# Reshaping a nanobody's interface with an ADP-ribosyl-(dinitrogen reductase) hydrolase

The starting design is a 113-residue nanobody directed at an ADP-ribosyl-(dinitrogen reductase) hydrolase from Gammaproteobacteria, whose sequence here may represent a single domain.

Target: MLEITDKIREKLKNKHNVSENMVREAFANRQGCFLKDQREKHGTIPPTHWFVSETDNGIKLKVCFIHLDGVFYIKTAYRANLSEQRIYEKYGS

Starting nanobody: DVQLQASGGGSVQAGGSLRLSCVASQNISIFHVVGWYRQVPGSQRERVALILGDWIKYAGSVEGRFTISRDNAKNSIYLQMNNLKPEDSAVYYCRAADNPVYWGQGTQVTVSS

Structure prediction before any mutation:
């Protein structure tokens, strides 16, 4: 189950031009693993994970989330830059 | 490690029906996305149907004719295929996604005119 709060939905739309359906498509189309966010300052409990996947129309989307009790709480999602795509191809595939 | 076993394929005349089944070796309730894909030789594997929580999506070419379902008690994912057409002929693969993604081995569907 995906949970996108009103605050996150507004951020995704206004800052990143990403819709809820784009996030659902990215989850549905994911071919690789979830990767843990390894940035030292952002060790959350539960930990933040991410992946890169394509929307149905081919937009490469980075999705960041927390997984708790069977629910994926979306933290952010945006178009992945080339560096993020390369990291995901190396470690997430 | 999870194993998925797809079955229910076969030969059928156009207009007929088939029901595909995919049985998981573990409890499928852990999978947040389940789906069916199909592939003809020489082409990319294409998505036919998926379930993501309450969100169900079909390829446009099968909408209204195919129905995906899951039965967590039986560790199974189904694809009911009605009004089959020759262009539905393909190897059908089930997919279940958690971390990582798992695929079944496929089952052949052949629809003759």
């Amino acid at each position: 189950m995906l949970e996108i709060t009103d605050k996150i939905r507004e951020k995704l739309k206004n800052k990143h031009n990403v819709s809820e359906n784009m996030v659902r498509e990215a989850f549905a189309n994911r071919q690789g693993c979830f990767l843990k966010d390894q940035r030292e300052k952002h060790g959350t409990i539960p930990p933040t994970h991410w992946f890169v996947s394509e929307t149905d129309n081919g937009i490469k989307l980075k999705v960041c989330f927390i997984h708790l009790d069977g629910v994926f709480y979306i933290k952010t999602a945006y178009r992945a830059n080339l560096s993020e795509q390369r990291i995901y191809e190396k470690y997430g595939s | 490690d999870v194993q998925l076993q797809a079955s229910g394929g076969g030969s059928v005349q156009a207009g007929g029906s088939l029901r595909l089944s995919c049985v998981a070796s573990q409890n499928i309730s852990i999978f947040h996305v389940v789906g069916w894909y199909r592939q003809v030789p020489g082409s990319q594997r294409e998505r036919v149907a998926l379930i993501l929580g309450d969100w169900i999506k079909y390829a446009g070419s099968v909408e209204g004719r195919f129905t995906i379902s899951r039965d967590n008690a039986k560790n199974s994912i189904y694809l009911q295929m009605n009004n089959l057409k020759p262009e539905d002929s393909a190897v059908y693969y089930c997919r279940a996604a958690d971390n990582p993604v798992y695929w079944g081995q496929g089952t052949q569907v052949t629809v003759s005119s």

Residues are numbered sequentially along each chain, not by an antibody scheme. Every structure here is a model, and every change in binding is predicted rather than measured.

The nanobody sits across a target helix and the loop that follows it. In CDR2, L50, L52 and W55 lie against the helix residues A28, R24 and E25, while K57 forms salt bridges with target E25 and D56. Framework residue R47 also pairs with D56 and hydrogen-bonds to target N29. In CDR1, V33 rests on target A28, and H32 reaches target R30, F34 and F72. CDR3 follows the target loop from R30 to F34.

Each variant is built on the incumbent, the best design so far, and compared with it.

## CDR2 and the target helix

Consider L50→W, which is predicted to worsen binding greatly. Binder L50 packs against target A28, but with tryptophan there the complex has no reliable modelled arrangement. Alanine's short side chain lets the binder come close to the helix, probably too close to accommodate an indole ring.

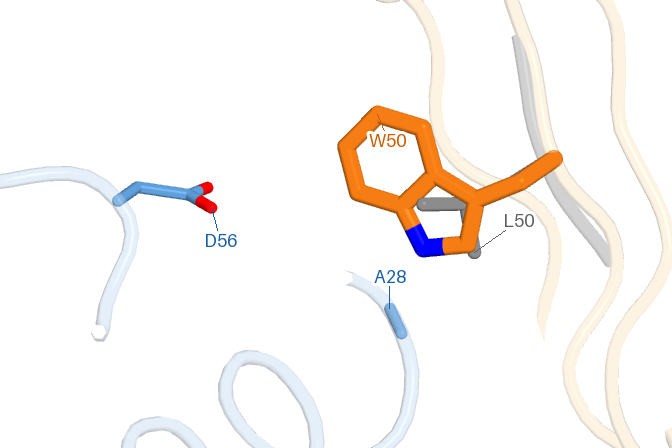
L50→W laid onto the earlier design's pose near target A28 and D56, with the old side chain in gray, the new one in orange and target residues in blue. Each close-up shows one of several predicted models, with close polar atoms joined by dashes; the text follows the consensus of the predictions, so the two can differ.

Adding W55→N to the binder should make binding much weaker. The tryptophan covers target R24 and E25, whose long side chains offer a ring plenty of nonpolar surface despite their charged tips. Asparagine plausibly covers too little of it, and the variant cannot be placed with confidence.

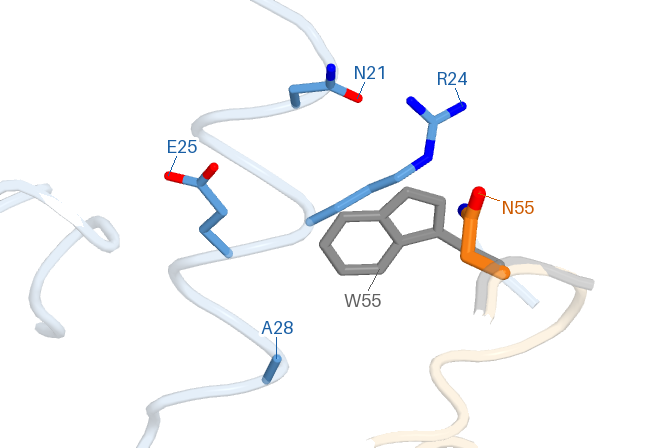
W55→N laid onto the earlier design's pose, with target N21, R24, E25 and A28.

Carrying H32→F, W55→F, K57→R and D98→L, the binder is predicted to bind worse than the incumbent. Its F32 keeps target F72 but loses histidine's hydrogen bond to R30 and packing on F34. Its F55 touches target R24 but no longer E25. R57 preserves the salt bridges, and L98 the backbone hydrogen bond to target R30. The lost contacts suggest an explanation, though no one substitution can be blamed.

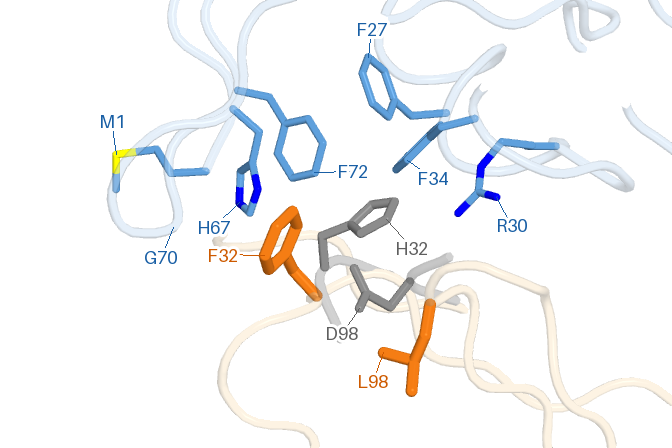
H32→F and D98→L, with target residues including R30, F34 and F72.

Consider V33→W, W55→D, K57→Y and V101→W, which together are expected to worsen binding sharply. No dependable pose emerges. Large rings replace the valines that lie against target A28 and R30, while CDR2 gives up both its tryptophan and the charge that pairs with target E25 and D56. Any of these could contribute, and the starting design remains the incumbent.

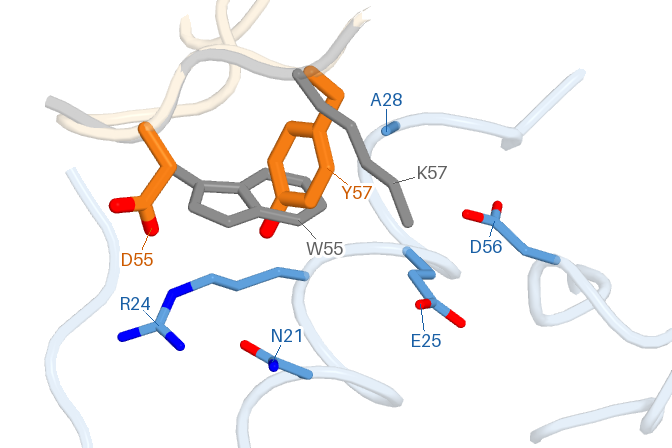
W55→D and K57→Y laid onto the earlier design's pose, with target residues including R24, E25 and D56.

## Around target A28 and R30

Adding D98→S to the binder should make binding tighter. This CDR3 position hydrogen-bonds to target R30 through its backbone both before and after, so the contacts do not explain the gain. An acid near an arginine may look attractive, but the aspartate shows no salt bridge, and serine may simply cost less to strip of water. S98 is carried forward.

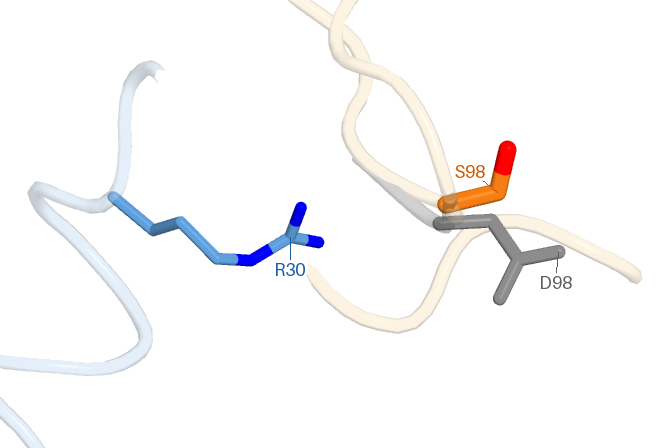
D98→S beside target R30.

Carrying L50→V, the binder is predicted to bind better than the incumbent. In the incumbent's model, leucine only grazes target A28, whereas valine packs against it. A shorter side chain making fuller contact suggests that the surfaces settle closer together, consistent with the poor result for tryptophan. V50 joins S98 in the new incumbent.

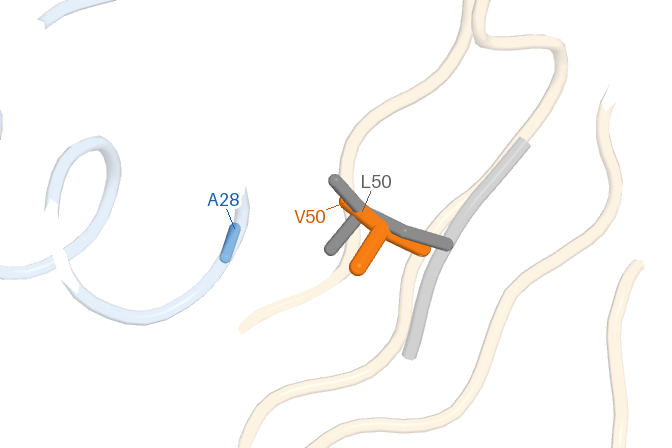
L50→V beside target A28.

Consider H32→V, which is predicted to worsen binding. Valine keeps the contact with target F72 and adds F27, which binder V33 and L52 now reach as well. However, histidine's hydrogen bond to target R30 and its packing on F34 disappear. In this setting, the extra nonpolar contact apparently does not cover the loss.

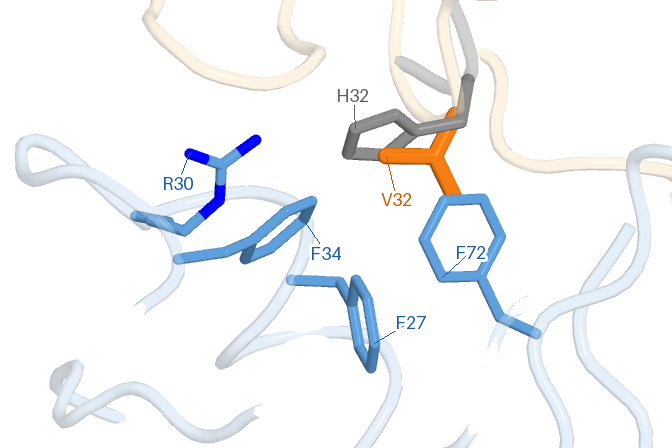
H32→V among target F27, R30, F34 and F72.

Adding P100→R to the binder should leave binding about the same. Proline brushes target C33, and arginine only brushes C33 and R30. Elsewhere, binder N99 gains backbone hydrogen bonds with target R30 and F34 but stops packing on C33. Binder L52 gains target F27, while W55 loses E25. These shifts seem to cancel, and the incumbent stays.

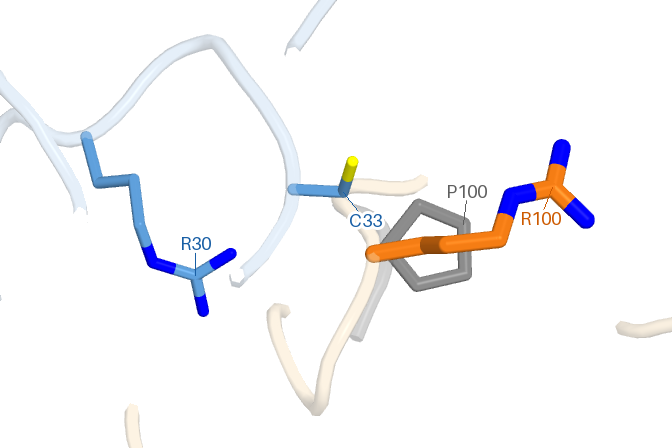
P100→R near target R30 and C33.

## The acidic patch and the surrounding loops

Carrying K57→E, the binder is expected to bind far worse than the incumbent. The lysine pairs with target E25 and D56, so glutamate puts a negative charge beside an already acidic patch. Repulsion is the likely reason that no convincing complex forms in the model.

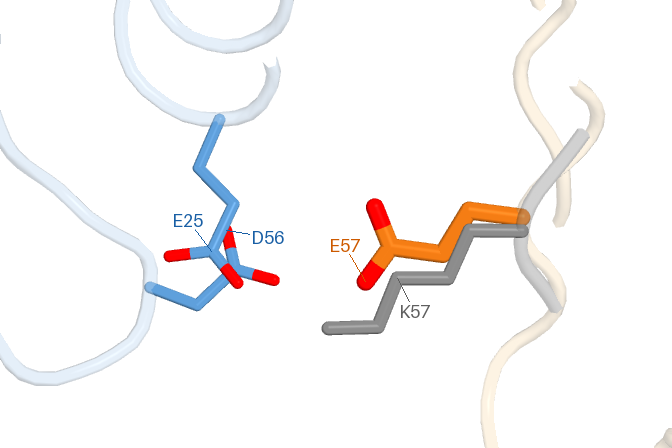
K57→E laid onto the earlier design's pose, with target E25 and D56.

Consider W55→D, R95→D, A97→Y and N99→L, which together are predicted to worsen binding severely. The variant has no trustworthy pose. In the incumbent, R95 hydrogen-bonds to the backbone of target A28 and R30, and N99 to that of F34. Neither replacement side chain can donate such bonds. Tyrosine also adds bulk near target R30, and the tryptophan over the helix is gone, so the causes cannot be separated.

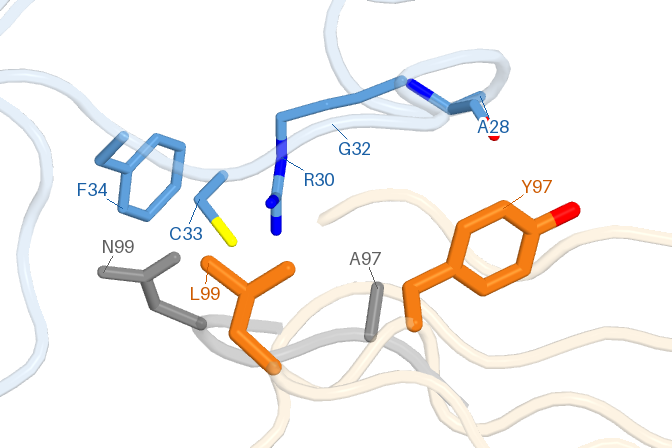
N99→L and A97→Y laid onto the earlier design's pose, with target A28, R30, G32, C33 and F34.

Adding L52→D, A97→V, S98→R and P100→L to the binder should make binding much weaker. Here too the binder's placement is uncertain. L52 packs against target L2 and R24, and aspartate would bring a charge into that largely nonpolar contact. The CDR3 substitutions add bulk near target R30 and C33, along with a positive charge close to R30. Either region could be responsible.

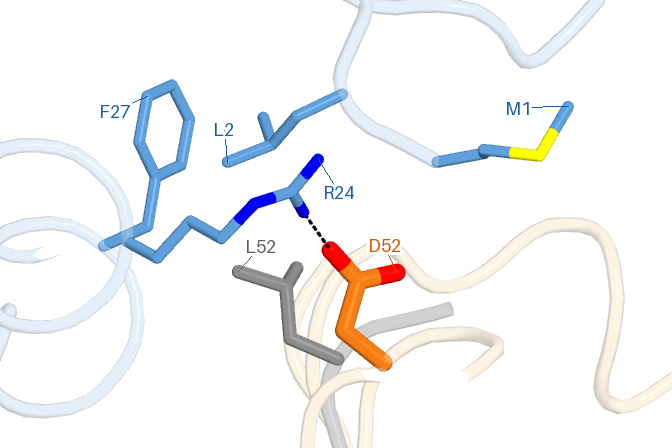
L52→D with target M1, L2, R24 and F27.

Carrying H32→V, V34→T, K57→R and P100→R, the binder is predicted to bind better than the incumbent. V32 retains only target F72, and position 34 makes no steady target contact as either valine or threonine. R57 trades lysine's salt bridges for a hydrogen bond to target N21, which binder W55 now also bonds to. Binder V33 gains target F27.

In CDR3, R100 touches the target only lightly. Binder N99 gains a backbone hydrogen bond to target R30, while losing its packing on C33 and its earlier bond to the F34 backbone, and binder V101 leaves R30. All four substitutions are carried forward, with the credit belonging to the group. Since H32→V alone is unfavorable and P100→R alone is neutral, a substitution's effect may well depend on its company.

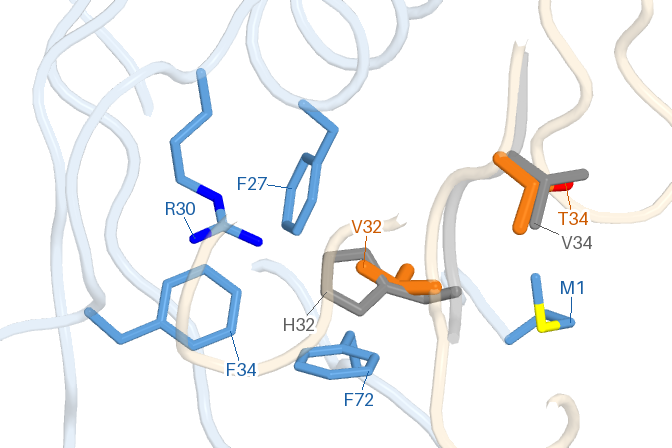
H32→V and V34→T, with target residues including F27, R30, F34 and F72.

## CDR3 and the rim of the site

Consider V101→N, which is predicted to worsen binding greatly. In the new incumbent, valine packs on target Q31, and asparagine instead hydrogen-bonds to that residue's backbone. Binder Y37 gains a bond to the backbone of target A28, but V50 loses its packing there and R57 loses target N21. Binder N99 swaps its main-chain pairing with target F34 for a different hydrogen bond. New polar contacts appear to be poor compensation for disturbing the wider fit.

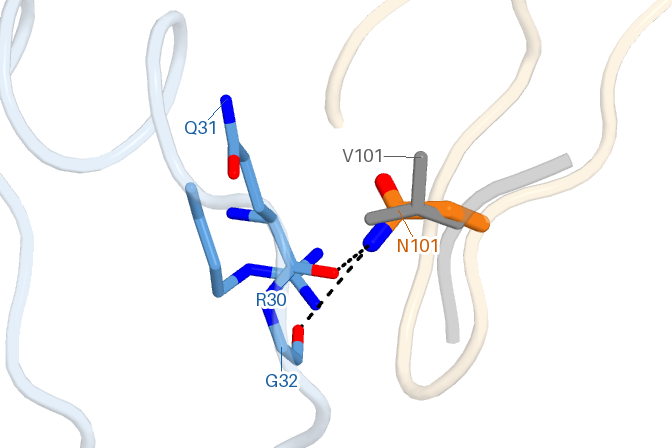
V101→N with target R30, Q31 and G32.

Adding R100→D to the binder should make binding weaker. Both side chains only skim target R30 and C33, and the aspartate forms no salt bridge with R30. The losses lie elsewhere: binder R57 lets go of target N21, and V101 of target Q31. Position 100 may therefore act indirectly, through the way the binder sits.

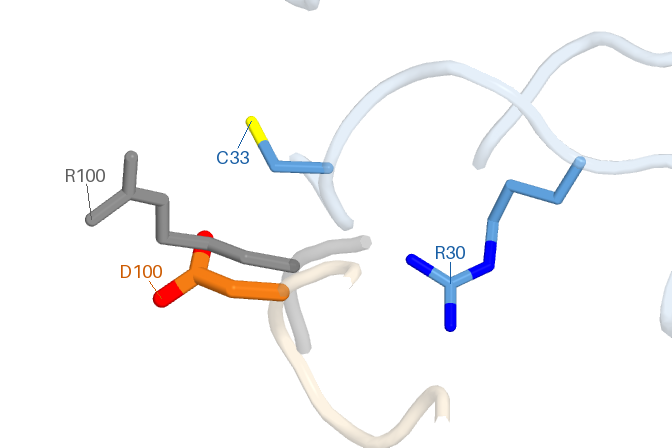
R100→D near target R30 and C33.

Carrying V50→M, L52→Y, R95→Y and S98→D, the binder is expected to bind far worse than the incumbent. The model finds no reliable fit. Larger side chains may crowd target A28 and the patch formed by L2, R24 and F27. The variant also removes the arginine that holds the target backbone and undoes the favorable change at position 98, so several explanations remain open.

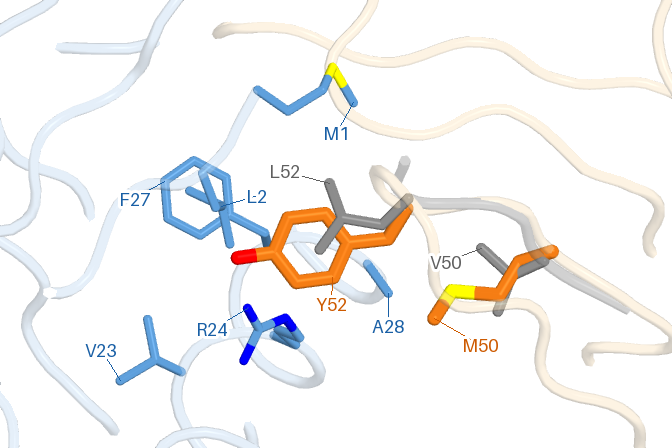
L52→Y and V50→M laid onto the earlier design's pose, with target residues including L2, R24, F27 and A28.

Consider V32→I, R95→Y, R100→L and V101→Q, which together are predicted to worsen binding. I32 adds target F27 to its F72 contact, and Q101 keeps target Q31 while hydrogen-bonding to the backbone of G32. L100 remains peripheral. Y95, however, makes only glancing contact where arginine bonded to the backbone of target A28 and R30. Binder V50 also loses A28, R57 loses N21, and N99 again exchanges its main-chain pairing with F34 for another bond. Losing R95 is a plausible cause, but it is not tested alone.

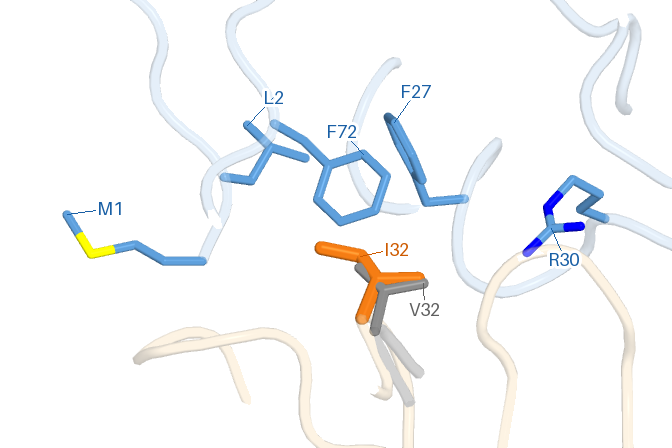
V32→I with target residues including F27, R30 and F72.

Adding G53→R to the binder should make binding much weaker. Glycine has no steady target contact, while arginine packs on target M1. Binder R57 leaves target N21 and forms salt bridges with E25 and D56. These contacts do not account for so large a drop. Glycine permits backbone angles that other residues resist, so the CDR2 turn may depend on it.

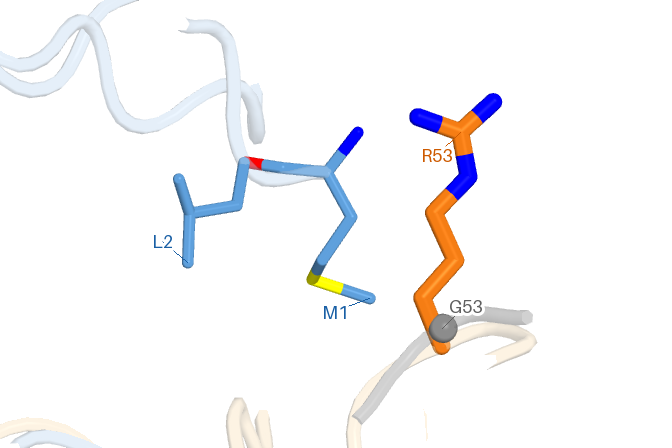
G53→R beside target M1 and L2.

Carrying R100→P, the binder is predicted to bind worse than the incumbent. The restored proline just brushes target C33. Neighboring N99 regains its C33 packing and its earlier bond to target F34, but loses the bonds its own backbone makes with R30 and F34. Binder V50 also loses target A28. Arginine thus outperforms proline in this background despite tying with it earlier, perhaps because proline restricts how CDR3 lines up with the target loop.

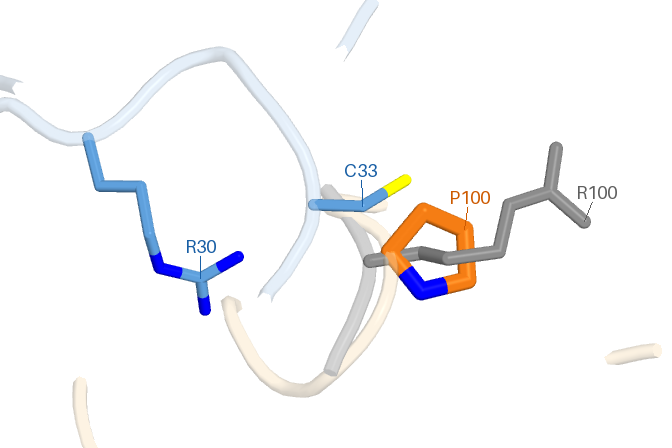
R100→P near target R30 and C33.

## The assembled interface

The best design overall carries H32→V, V34→T, L50→V, K57→R, D98→S and P100→R. It is predicted to bind far better than the starting nanobody, and its interface is modelled with confidence.

Final nanobody: DVQLQASGGGSVQAGGSLRLSCVASQNISIFVVTGWYRQVPGSQRERVAVILGDWIRYAGSVEGRFTISRDNAKNSIYLQMNNLKPEDSAVYYCRAASNRVYWGQGTQVTVSS

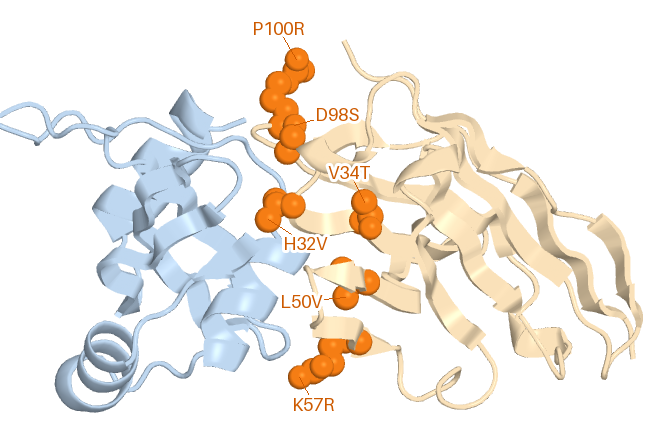
The whole final complex, with the target in pale blue, the binder in pale orange and the side chains that differ from the start as orange spheres.

Over the target helix, the predictions favor compact nonpolar side chains: binder V50 on A28, V33 on F27 and A28, and L52 on L2, R24 and F27. A broad aromatic is favored at binder position 55, where tryptophan covers target R24 and E25 and bonds to N21. Position 57 does best with a positive side chain, which can pair with the target's acidic patch or reach N21. Binder R47 bonds to target N29 and D56, though it is never varied.

Along the target loop, the predictions favor hydrogen bonds involving the backbone. Binder R95 holds the main chain at target A28 and R30, while S98 and N99 use their own backbones to engage R30 and, for N99, F34. Serine is preferred to aspartate at binder position 98, valine at 101 packs on target Q31, and arginine at 100 seems to help indirectly. Binder V32 rests on target F72, but is favored only in combination with the substitutions that accompany it.

The predictions argue against bulk at binder position 50, a small polar residue at 55, an acid at 57 or 100, asparagine at 101, and arginine in place of G53. Against this target, an added contact seems worth little if it unsettles the close fit on the helix or the backbone pairing along the loop.